# Editing a nanobody against a bacterial OmpA family protein

Target, an OmpA family protein (possibly one domain of it): MNYSDFDQNPDYVVETSNKQNDRPAGLEKKIITQLNINFNVNSVTIKSTQLDQLRQMAELMKTYPDTTVVIEGHTDSRGSATKNLEISRRRAQSIKKYFANTFGIAPERITAEGFGDTRPIASNATSEGRRKNRRVLVILYGNAEKP

Starting nanobody: QVQLVESGGGLVQAGGSLRLSCAASGNTRNILAMGWYRQTPGSQRELVATIEHEGGKYAGNTNYVDSVKGRFTISGDNAKNTVYLQMSSLKPEDTAVYYCNLLRLDDDTFIIPDYWGQGTQVTVSS

Predicted structure:
Amino acid sequence: MNYSDFDQNPDYVVETSNKQNDRPAGLEKKIITQLNINFNVNSVTIKSTQLDQLRQMAELMKTYPDTTVVIEGHTDSRGSATKNLEISRRRAQSIKKYFANTFGIAPERITAEGFGDTRPIASNATSEGRRKNRRVLVILYGNAEKP
Amino acid sequence: QVQLVESGGGLVQAGGSLRLSCAASGNTRNILAMGWYRQTPGSQRELVATIEHEGGKYAGNTNYVDSVKGRFTISGDNAKNTVYLQMSSLKPEDTAVYYCNLLRLDDDTFIIPDYWGQGTQVTVSS
């Protein structure tokens, strides 16, 4: 009921996560929203607007207690794979701590994983592609029922 | 690199009041939030109250665990870089070690380190 009458929540079910055609009834959650935090070479990339978006996600989770969040850390391909995995895990864990410690979101509702450089979304051969790959994804999941 | 110093704990009768203080020093750039947590022996730390650092001040959103709503108030003093927990109508169940926490953004690594104080004991007698 917190949405306007014209604010239809489009079906954000991402078919790329649909590895099985038969889903258990009521057990699969849909992506409600996601935030992509990019890291630039010359600036603080977690800007006040991105912090506001994280706060908005946390407030949704407080309002809708059956929601969960997945936090994925990613790097570009520069540096060692071992260090990229470690840094990506630490970045994801940092956002988890922010949700839990600041907003009181139960830790069991928060999954934080690091993938290092293993899941690029753009070419690592270009500066712009590497910037796109240096990211943290924050993905909010909820039930398909409209509030 | 960040040092947190708690003060204001002690022994108080049920129904009484205490004010905890947490002064932050050192590298306090890019603070996201500060807060109070409590722990009894054999239990996990429990969030008590948090206050966001928004626009360079302790004036952002606050959050409280349900058991302290209406009894505890978190606030901050920007000039002293200090947050306070005003505790009123104290109950024996509030007896715990109270810890201060600070979250900041490290803009070189983009990690959000957290820092903890040493704790201050609050004991509420019936």
């Amino acid at each position: 009921m917190n949405y306007s009458d014209f604010d239809q929540n489009p079906d954000y079910v991402v078919e790329t996560s649909n590895k099985q055609n038969d889903r258990p009834a009521g057990l699969e959650k849909k992506i409600i929203t996601q935030l992509n935090i990019n890291f630039n070479v010359n600036s603080v990339t977690i800007k006040s607007t991105q912090l506001d978006q994280l706060r908005q996600m946390a407030e949704l989770m407080k309002t809708y207690p059956d929601t969960t969040v997945v936090i994925e850390g990613h790097t570009d391909s520069r540096g060692s794979a071992t260090k990229n995995l470690e840094i990506s895990r630490r970045r994801a864990q940092s956002i988890k701590k922010y949700f839990a410690n600041t907003f009181g979101i139960a830790p069991e509702r928060i999954t934080a994983e690091g993938f290092g450089d293993t899941r690029p979304i753009a070419s690592n051969a270009t500066s712009e592609g590497r910037r796109k790959n240096r990211r943290v994804l924050v993905i909010l999941y909820g039930n398909a029922e409209k509030p | 690199q960040v040092q947190l110093v708690e003060s204001g704990g002690g022994l108080v009768q049920a129904g009484g009041s205490l004010r905890l203080s947490c002064a932050a020093s050192g590298n306090t750039r890019n603070i996201l939030a500060m807060g109070w947590y409590r722990q009894t022996p054999g239990s996990q730390r429990e969030l008590v109250a948090t206050i966001e650092h928004e626009g360079g001040k302790y004036a952002g959103n606050t959050n409280y665990v349900d058991s302290v709503k209406g009894r505890f108030t978190i606030s901050g003093d920007n000039a002293k870089n200090t947050v306070y927990l005003q505790m009123s109508s104290l109950k024996p169940e509030d007896t715990a070690v109270y810890y201060c926490n600070l979250l900041r953004l490290d803009d070189d690594t983009f990690i959000i380190p957290d820092y903890w104080g040493q704790g201050t004991q609050v004991t509420v007698s019936s």

Residues were numbered sequentially along each chain, with no antibody numbering scheme. The site on the target comprised a loop (F39 to I46), a helical stretch from I87 to F103, and the nearby helical residues L51, R55 and K62. All structures and outcomes here were computed, and none was measured.

## CDR3 along the target helix and loop

The first candidate was I111Q, at a CDR3 isoleucine that lay against target R90 and R91. It was predicted to weaken binding, and the starting design stayed. No reliable pose emerged. Arginine has a hydrocarbon stem beneath its charged tip, and a polar glutamine may have covered those stems less well.

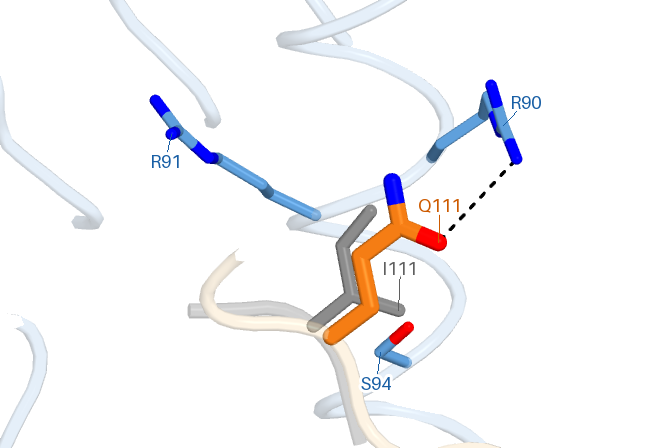
I111Q near target R90, R91 and S94, with the old side chain gray, the new one orange and target residues blue. Each close-up shows one of several predicted models, with close polar atoms joined by dashes; only those that persist from model to model count as bonds in the text.

F110T+I111W changed the same isoleucine and its neighbor, a phenylalanine resting on target F39, V44 and R91. The pair was predicted to be damaging and was dropped. Its placement was uncertain, so the loss of one ring could not be separated from the addition of a bulkier one next door.

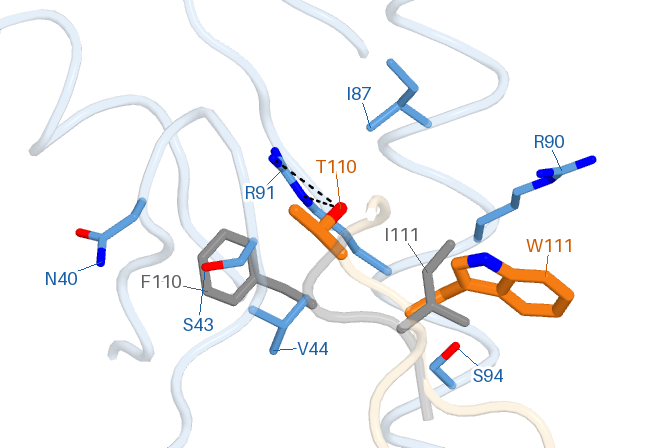
F110T+I111W near target V44, I87, R90 and R91.

L103F replaced a CDR3 leucine that touched target Y98. Predicted binding strengthened greatly, making this the best design so far. The phenylalanine spanned target K97, Y98 and N101, while binder I111 also reached target I87. A broad, flat ring probably covered this helix face more fully than leucine could.

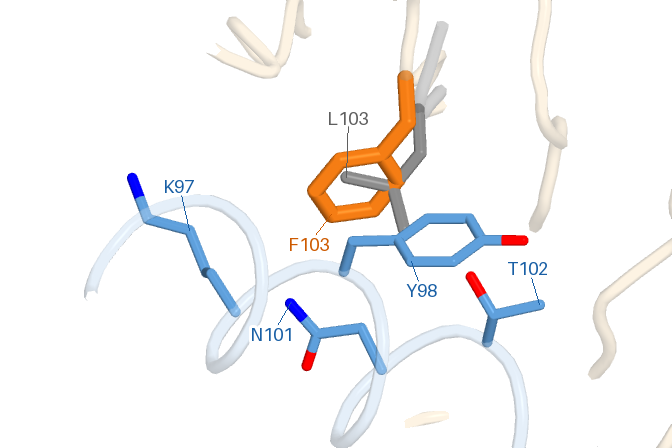
L103F with target K97, Y98, N101 and T102.

In D107W+T109D, the outgoing aspartate had touched target V44, and the threonine had hydrogen bonded through its backbone to target R91. The pair was predicted to be tolerated, without gain, and was not kept. W107 met target I46, and D109 retained the backbone bond, which needs no particular side chain. Binder L105 lost target T45 and binder I111 lost target I87, perhaps offsetting any benefit.

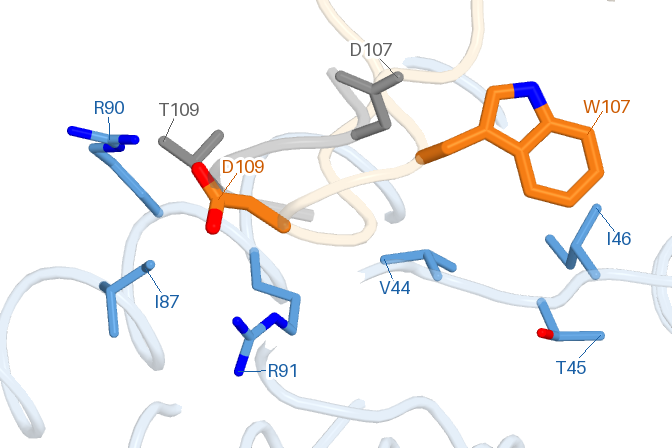
D107W+T109D near target V44, T45, I46 and R91.

## CDR2 and the middle of CDR3

E52K+D107V altered that aspartate beside target V44 along with a CDR2 glutamate, which formed a salt bridge to target R55 and touched target F103. The candidate was predicted to weaken binding sharply and was discarded. K52 put a positive charge near R55, and binder E54 lost its own bridge to that arginine. V107 touched target S43, while binder L105 left target T45. Repulsion was the likely cause, though this pair alone could not establish it.

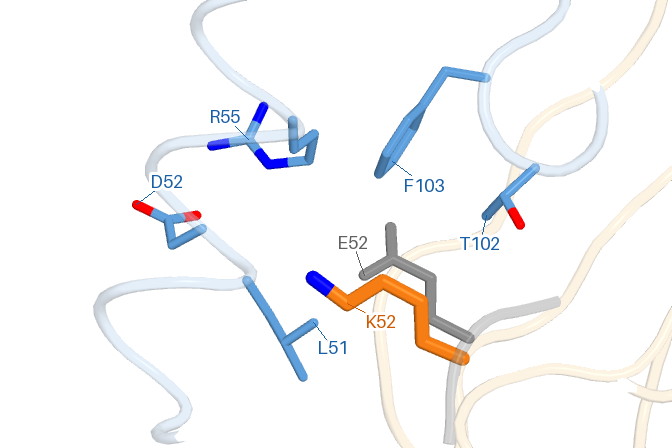
E52K with target L51, D52, R55, T102 and F103.

D108E lengthened a CDR3 side chain that had no consistent contact with the target. Predicted binding was essentially unchanged, so the edit was left out. The glutamate found no steady partner either, and presumably kept the same charge in solvent.

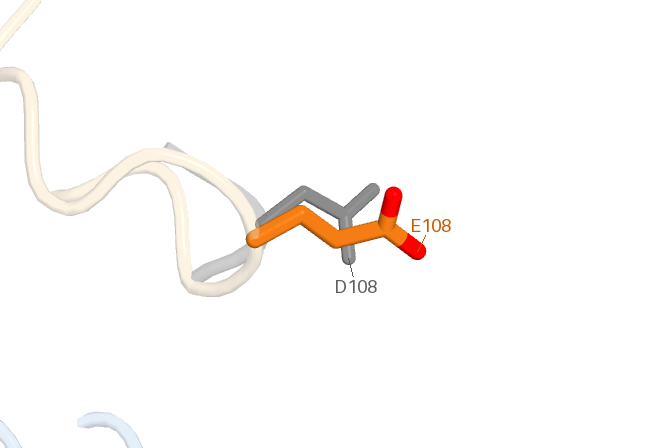
D108E, with no target residue close enough to draw.

Next came I112P. This CDR3 isoleucine sat against target S94, I95 and Y98, and its backbone hydrogen bonded to S94. The edit was predicted to be severely damaging and was rejected. The complex had no dependable pose. Proline lacks an amide hydrogen and restricts the backbone, so it may have disrupted both the bond and the packing.

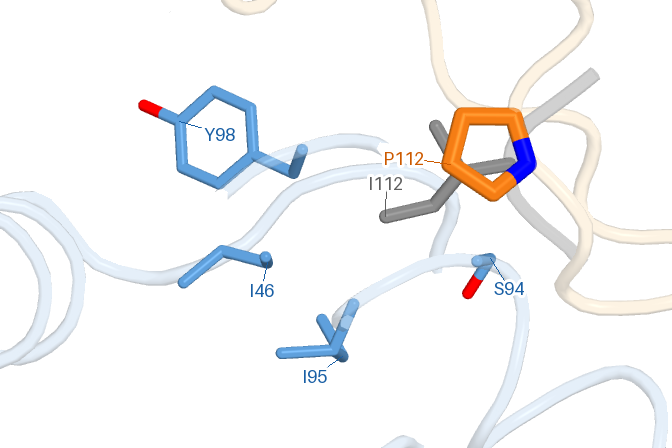
I112P with target I46, S94, I95 and Y98.

## CDR1 beside target Y98 and T102

L32N changed a CDR1 leucine lying on target Y98. A large weakening of binding was predicted, and leucine stayed. The nanobody could not be placed with confidence. Asparagine is similar in size but polar, suggesting that this aromatic patch preferred a hydrophobic partner.

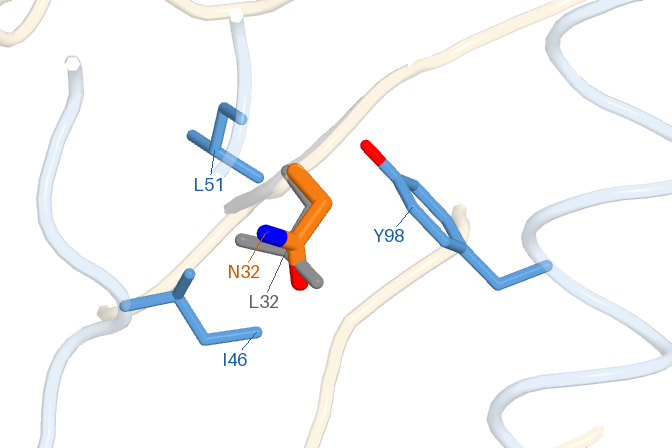
L32N, laid onto the earlier design's pose, with target I46, L51 and Y98.

A33Y enlarged the neighboring alanine, which touched target T102. This candidate was predicted to be highly damaging and was set aside. Again the pose was unresolved. Where a methyl group already reached the target, there was probably no room for a tyrosine ring.

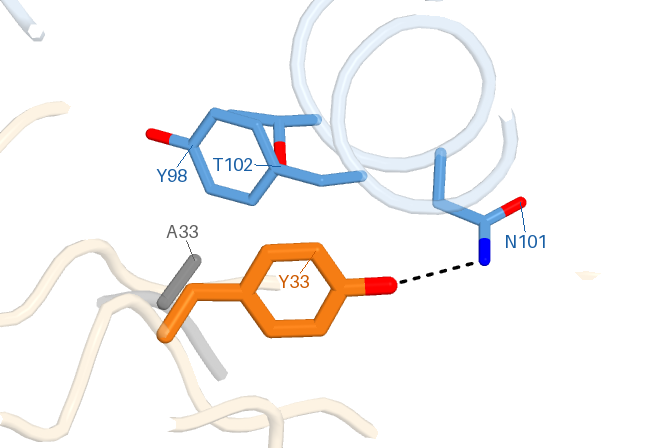
A33Y with target Y98, N101 and T102.

## CDR3 at the target loop

D107V was then tried alone, replacing the aspartate next to target V44. It was predicted to strengthen binding, and the best design so far now carried L103F+D107V. Valine touched target S43, and binder I31 and L32 gained contacts with target K47. The binder's E54 bridge to target R55 and its L105 contact with target T45 were lost. Removing a charge beside a nonpolar residue may have helped, although the contacts gave no clear explanation. The result also pointed to E52K as the harmful half of the earlier pair.

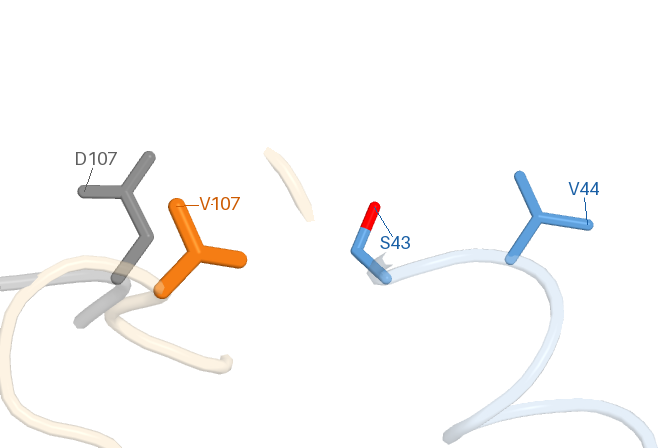
D107V with target S43 and V44.

D108E+F110G combined an edit at the unengaged aspartate with removal of the ring that now lay on target F39 and I46. The pair was predicted to be advantageous, and both edits joined the best design so far. E108 only grazed target V41, and G110 made faint contact with target F39, V44 and R91. However, binder L105 gained target V44 and T45, and binder V107 formed a backbone-to-backbone hydrogen bond with V44. The CDR1 contacts with target K47 disappeared.

Glycine's small size and flexibility may have let CDR3 settle against the target loop. D108E alone had been neutral in an earlier design, which made F110G the likelier contributor, but F110G was never tested separately.

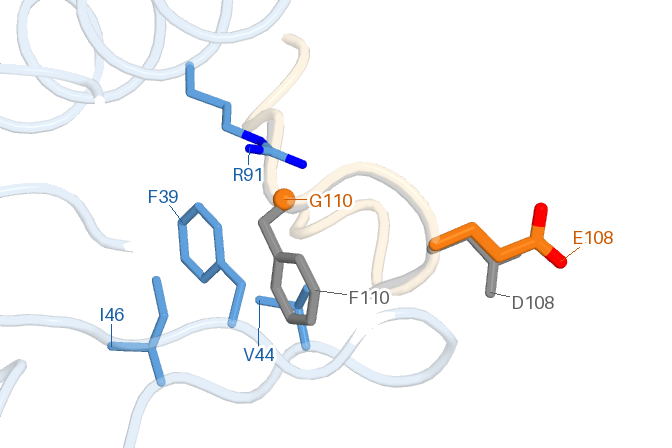
D108E+F110G near target F39, V44, I46 and R91.

## CDR2 at the end of the helix

T50Q lengthened a CDR2 threonine that touched target T102 and hydrogen bonded to its backbone. The prediction was much weaker binding, so threonine was retained. Glutamine still bonded to T102, but no longer to its backbone, which binder N63 took up instead. Framework hydrogen bonds from binder Y37 to target N101 and from binder N63 to target K62 were lost, as was binder L105's contact with target V44. The longer side chain seemed to upset a closely fitted polar network.

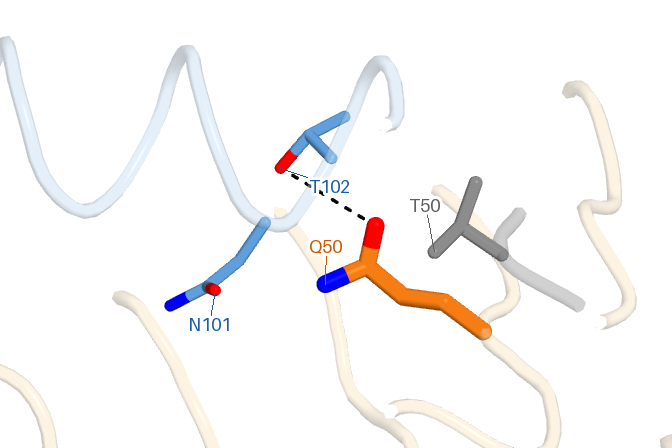
T50Q with target N101 and T102.

E52L replaced the glutamate bridged to target R55. The edit was predicted to be tolerated, with no real change, and was not adopted. Leucine rested on target F103, so hydrophobic contact may have compensated for the missing salt bridge. This position apparently could do without a negative charge more easily than it could accept a positive one.

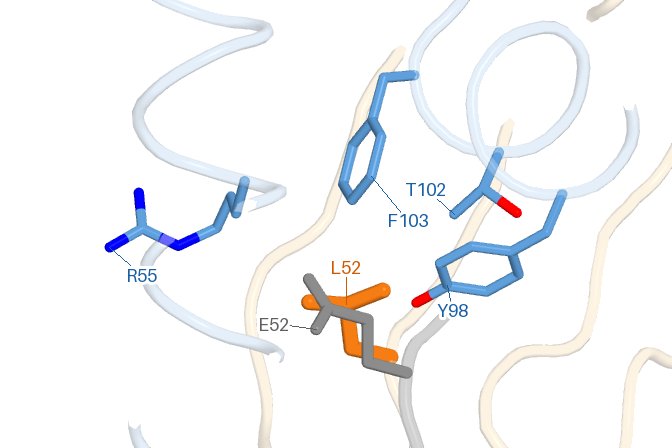
E52L with target R55, Y98, T102 and F103.

## CDR3 across the helix and loop

F103Y+G110L added a hydroxyl to the binder ring on target K97, Y98 and N101, and a side chain to the glycine near target F39, V44 and R91. Together they were predicted to weaken binding greatly, and neither was kept. Y103 held its contacts and added a hydrogen bond to N101, while L110 met target F39, R91 and R135. But the pose shifted: binder L105 moved from target V44 and T45 to F39, and binder V107 lost its backbone bond. Leucine may have pushed the loops apart, though the hydroxyl could also have contributed.

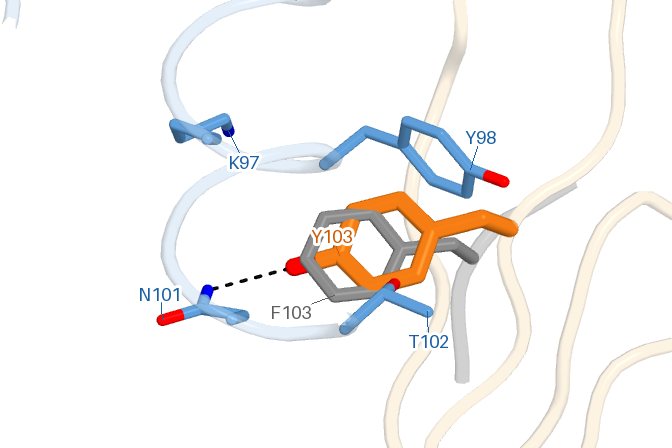
F103Y with target K97, Y98, N101 and T102.

V107L+I111E changed the valine that touched and bonded to target V44, and the isoleucine on target I87, R90 and R91. This combination was predicted to be very damaging and was dropped. L107 kept the backbone bond but not the packing, and binder L105 lost target T45. E111 gained a salt bridge to R90 but gave up I87. As with I111Q, a polar group may have been a poor substitute for hydrophobic cover, although V107L could have shared the blame.

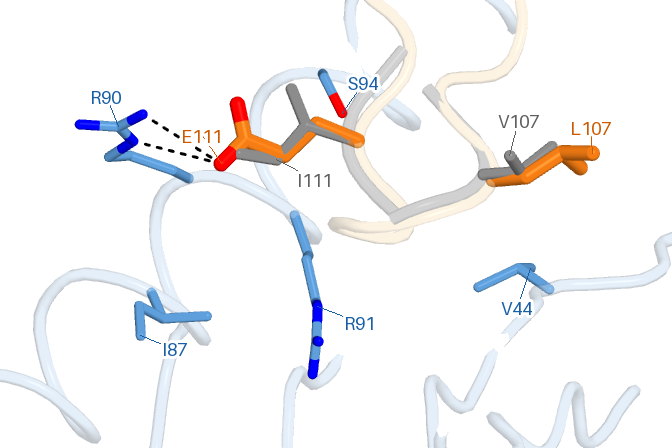
V107L+I111E near target V44, I87, R90, R91 and S94.

E52L+G110N removed the bridge to target R55 and gave a polar side chain to the glycine beside the target loop. Binding was predicted to weaken, leaving the best design so far in place. L52 only brushed target Y98, T102 and F103, and binder N61 left R55. N110 touched target F39 and R91 and hydrogen bonded to target T45, but binder L105 lost T45 and binder V107 lost its bond to target V44. Since E52L alone had been neutral, the asparagine probably did the harm by hindering CDR3's close approach.

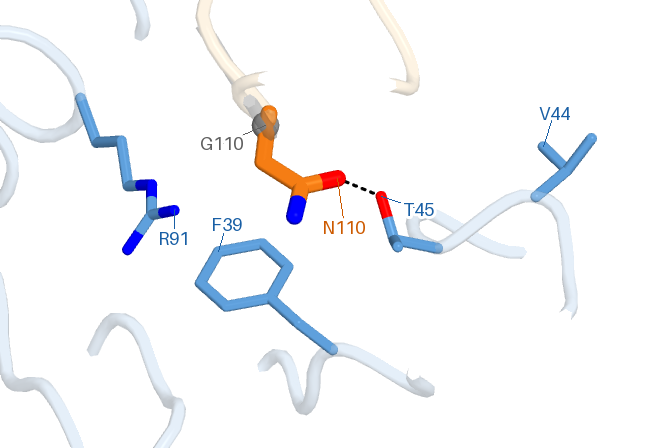
G110N with target F39, V44, T45 and R91.

## The final interface

The best design overall carried L103F+D107V+D108E+F110G. It had a confidently modelled interface and was predicted to bind far better than the start.

Final nanobody: QVQLVESGGGLVQAGGSLRLSCAASGNTRNILAMGWYRQTPGSQRELVATIEHEGGKYAGNTNYVDSVKGRFTISGDNAKNTVYLQMSSLKPEDTAVYYCNLFRLDVETGIIPDYWGQGTQVTVSS

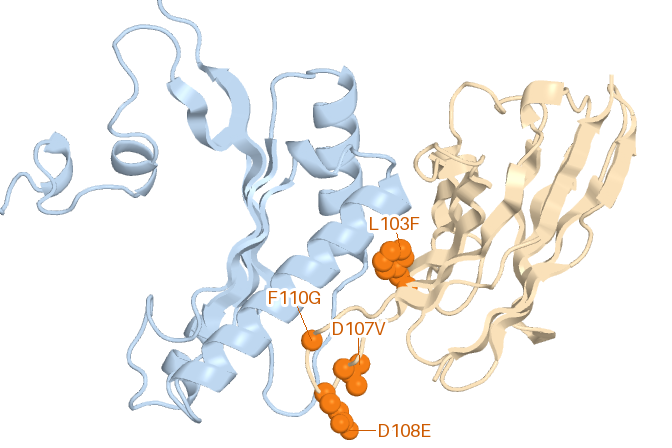
The whole final complex, with the target pale blue, the binder pale orange and side chains that differ from the start as orange spheres.

Along the target helix, the predictions favored hydrophobic cover: phenylalanine at binder 103 over target K97, Y98 and N101, leucine at 32 on Y98, and isoleucines at 111 and 112 spanning I87 to Y98. Polar replacements at binder 32 or 111 and proline at 112 fared poorly.

Near target T102, they favored a small alanine at binder 33 and a short, hydrogen-bonding threonine at 50. Binder Y37, N63 and D114 supplied polar contacts to target N101, K62 and K97, respectively, but were never varied. Opposite target R55, glutamate or leucine suited binder 52, while a positive charge appeared best avoided.

At the target loop, the predictions favored L105 against target V44 to I46, valine at binder 107 with its backbone bonded to V44, and glycine at 110, with 108 accepting either acidic residue. Candidates that restored a side chain at 110 lost that backbone bond, so a close fit between the loops seemed to matter more than added side-chain contacts.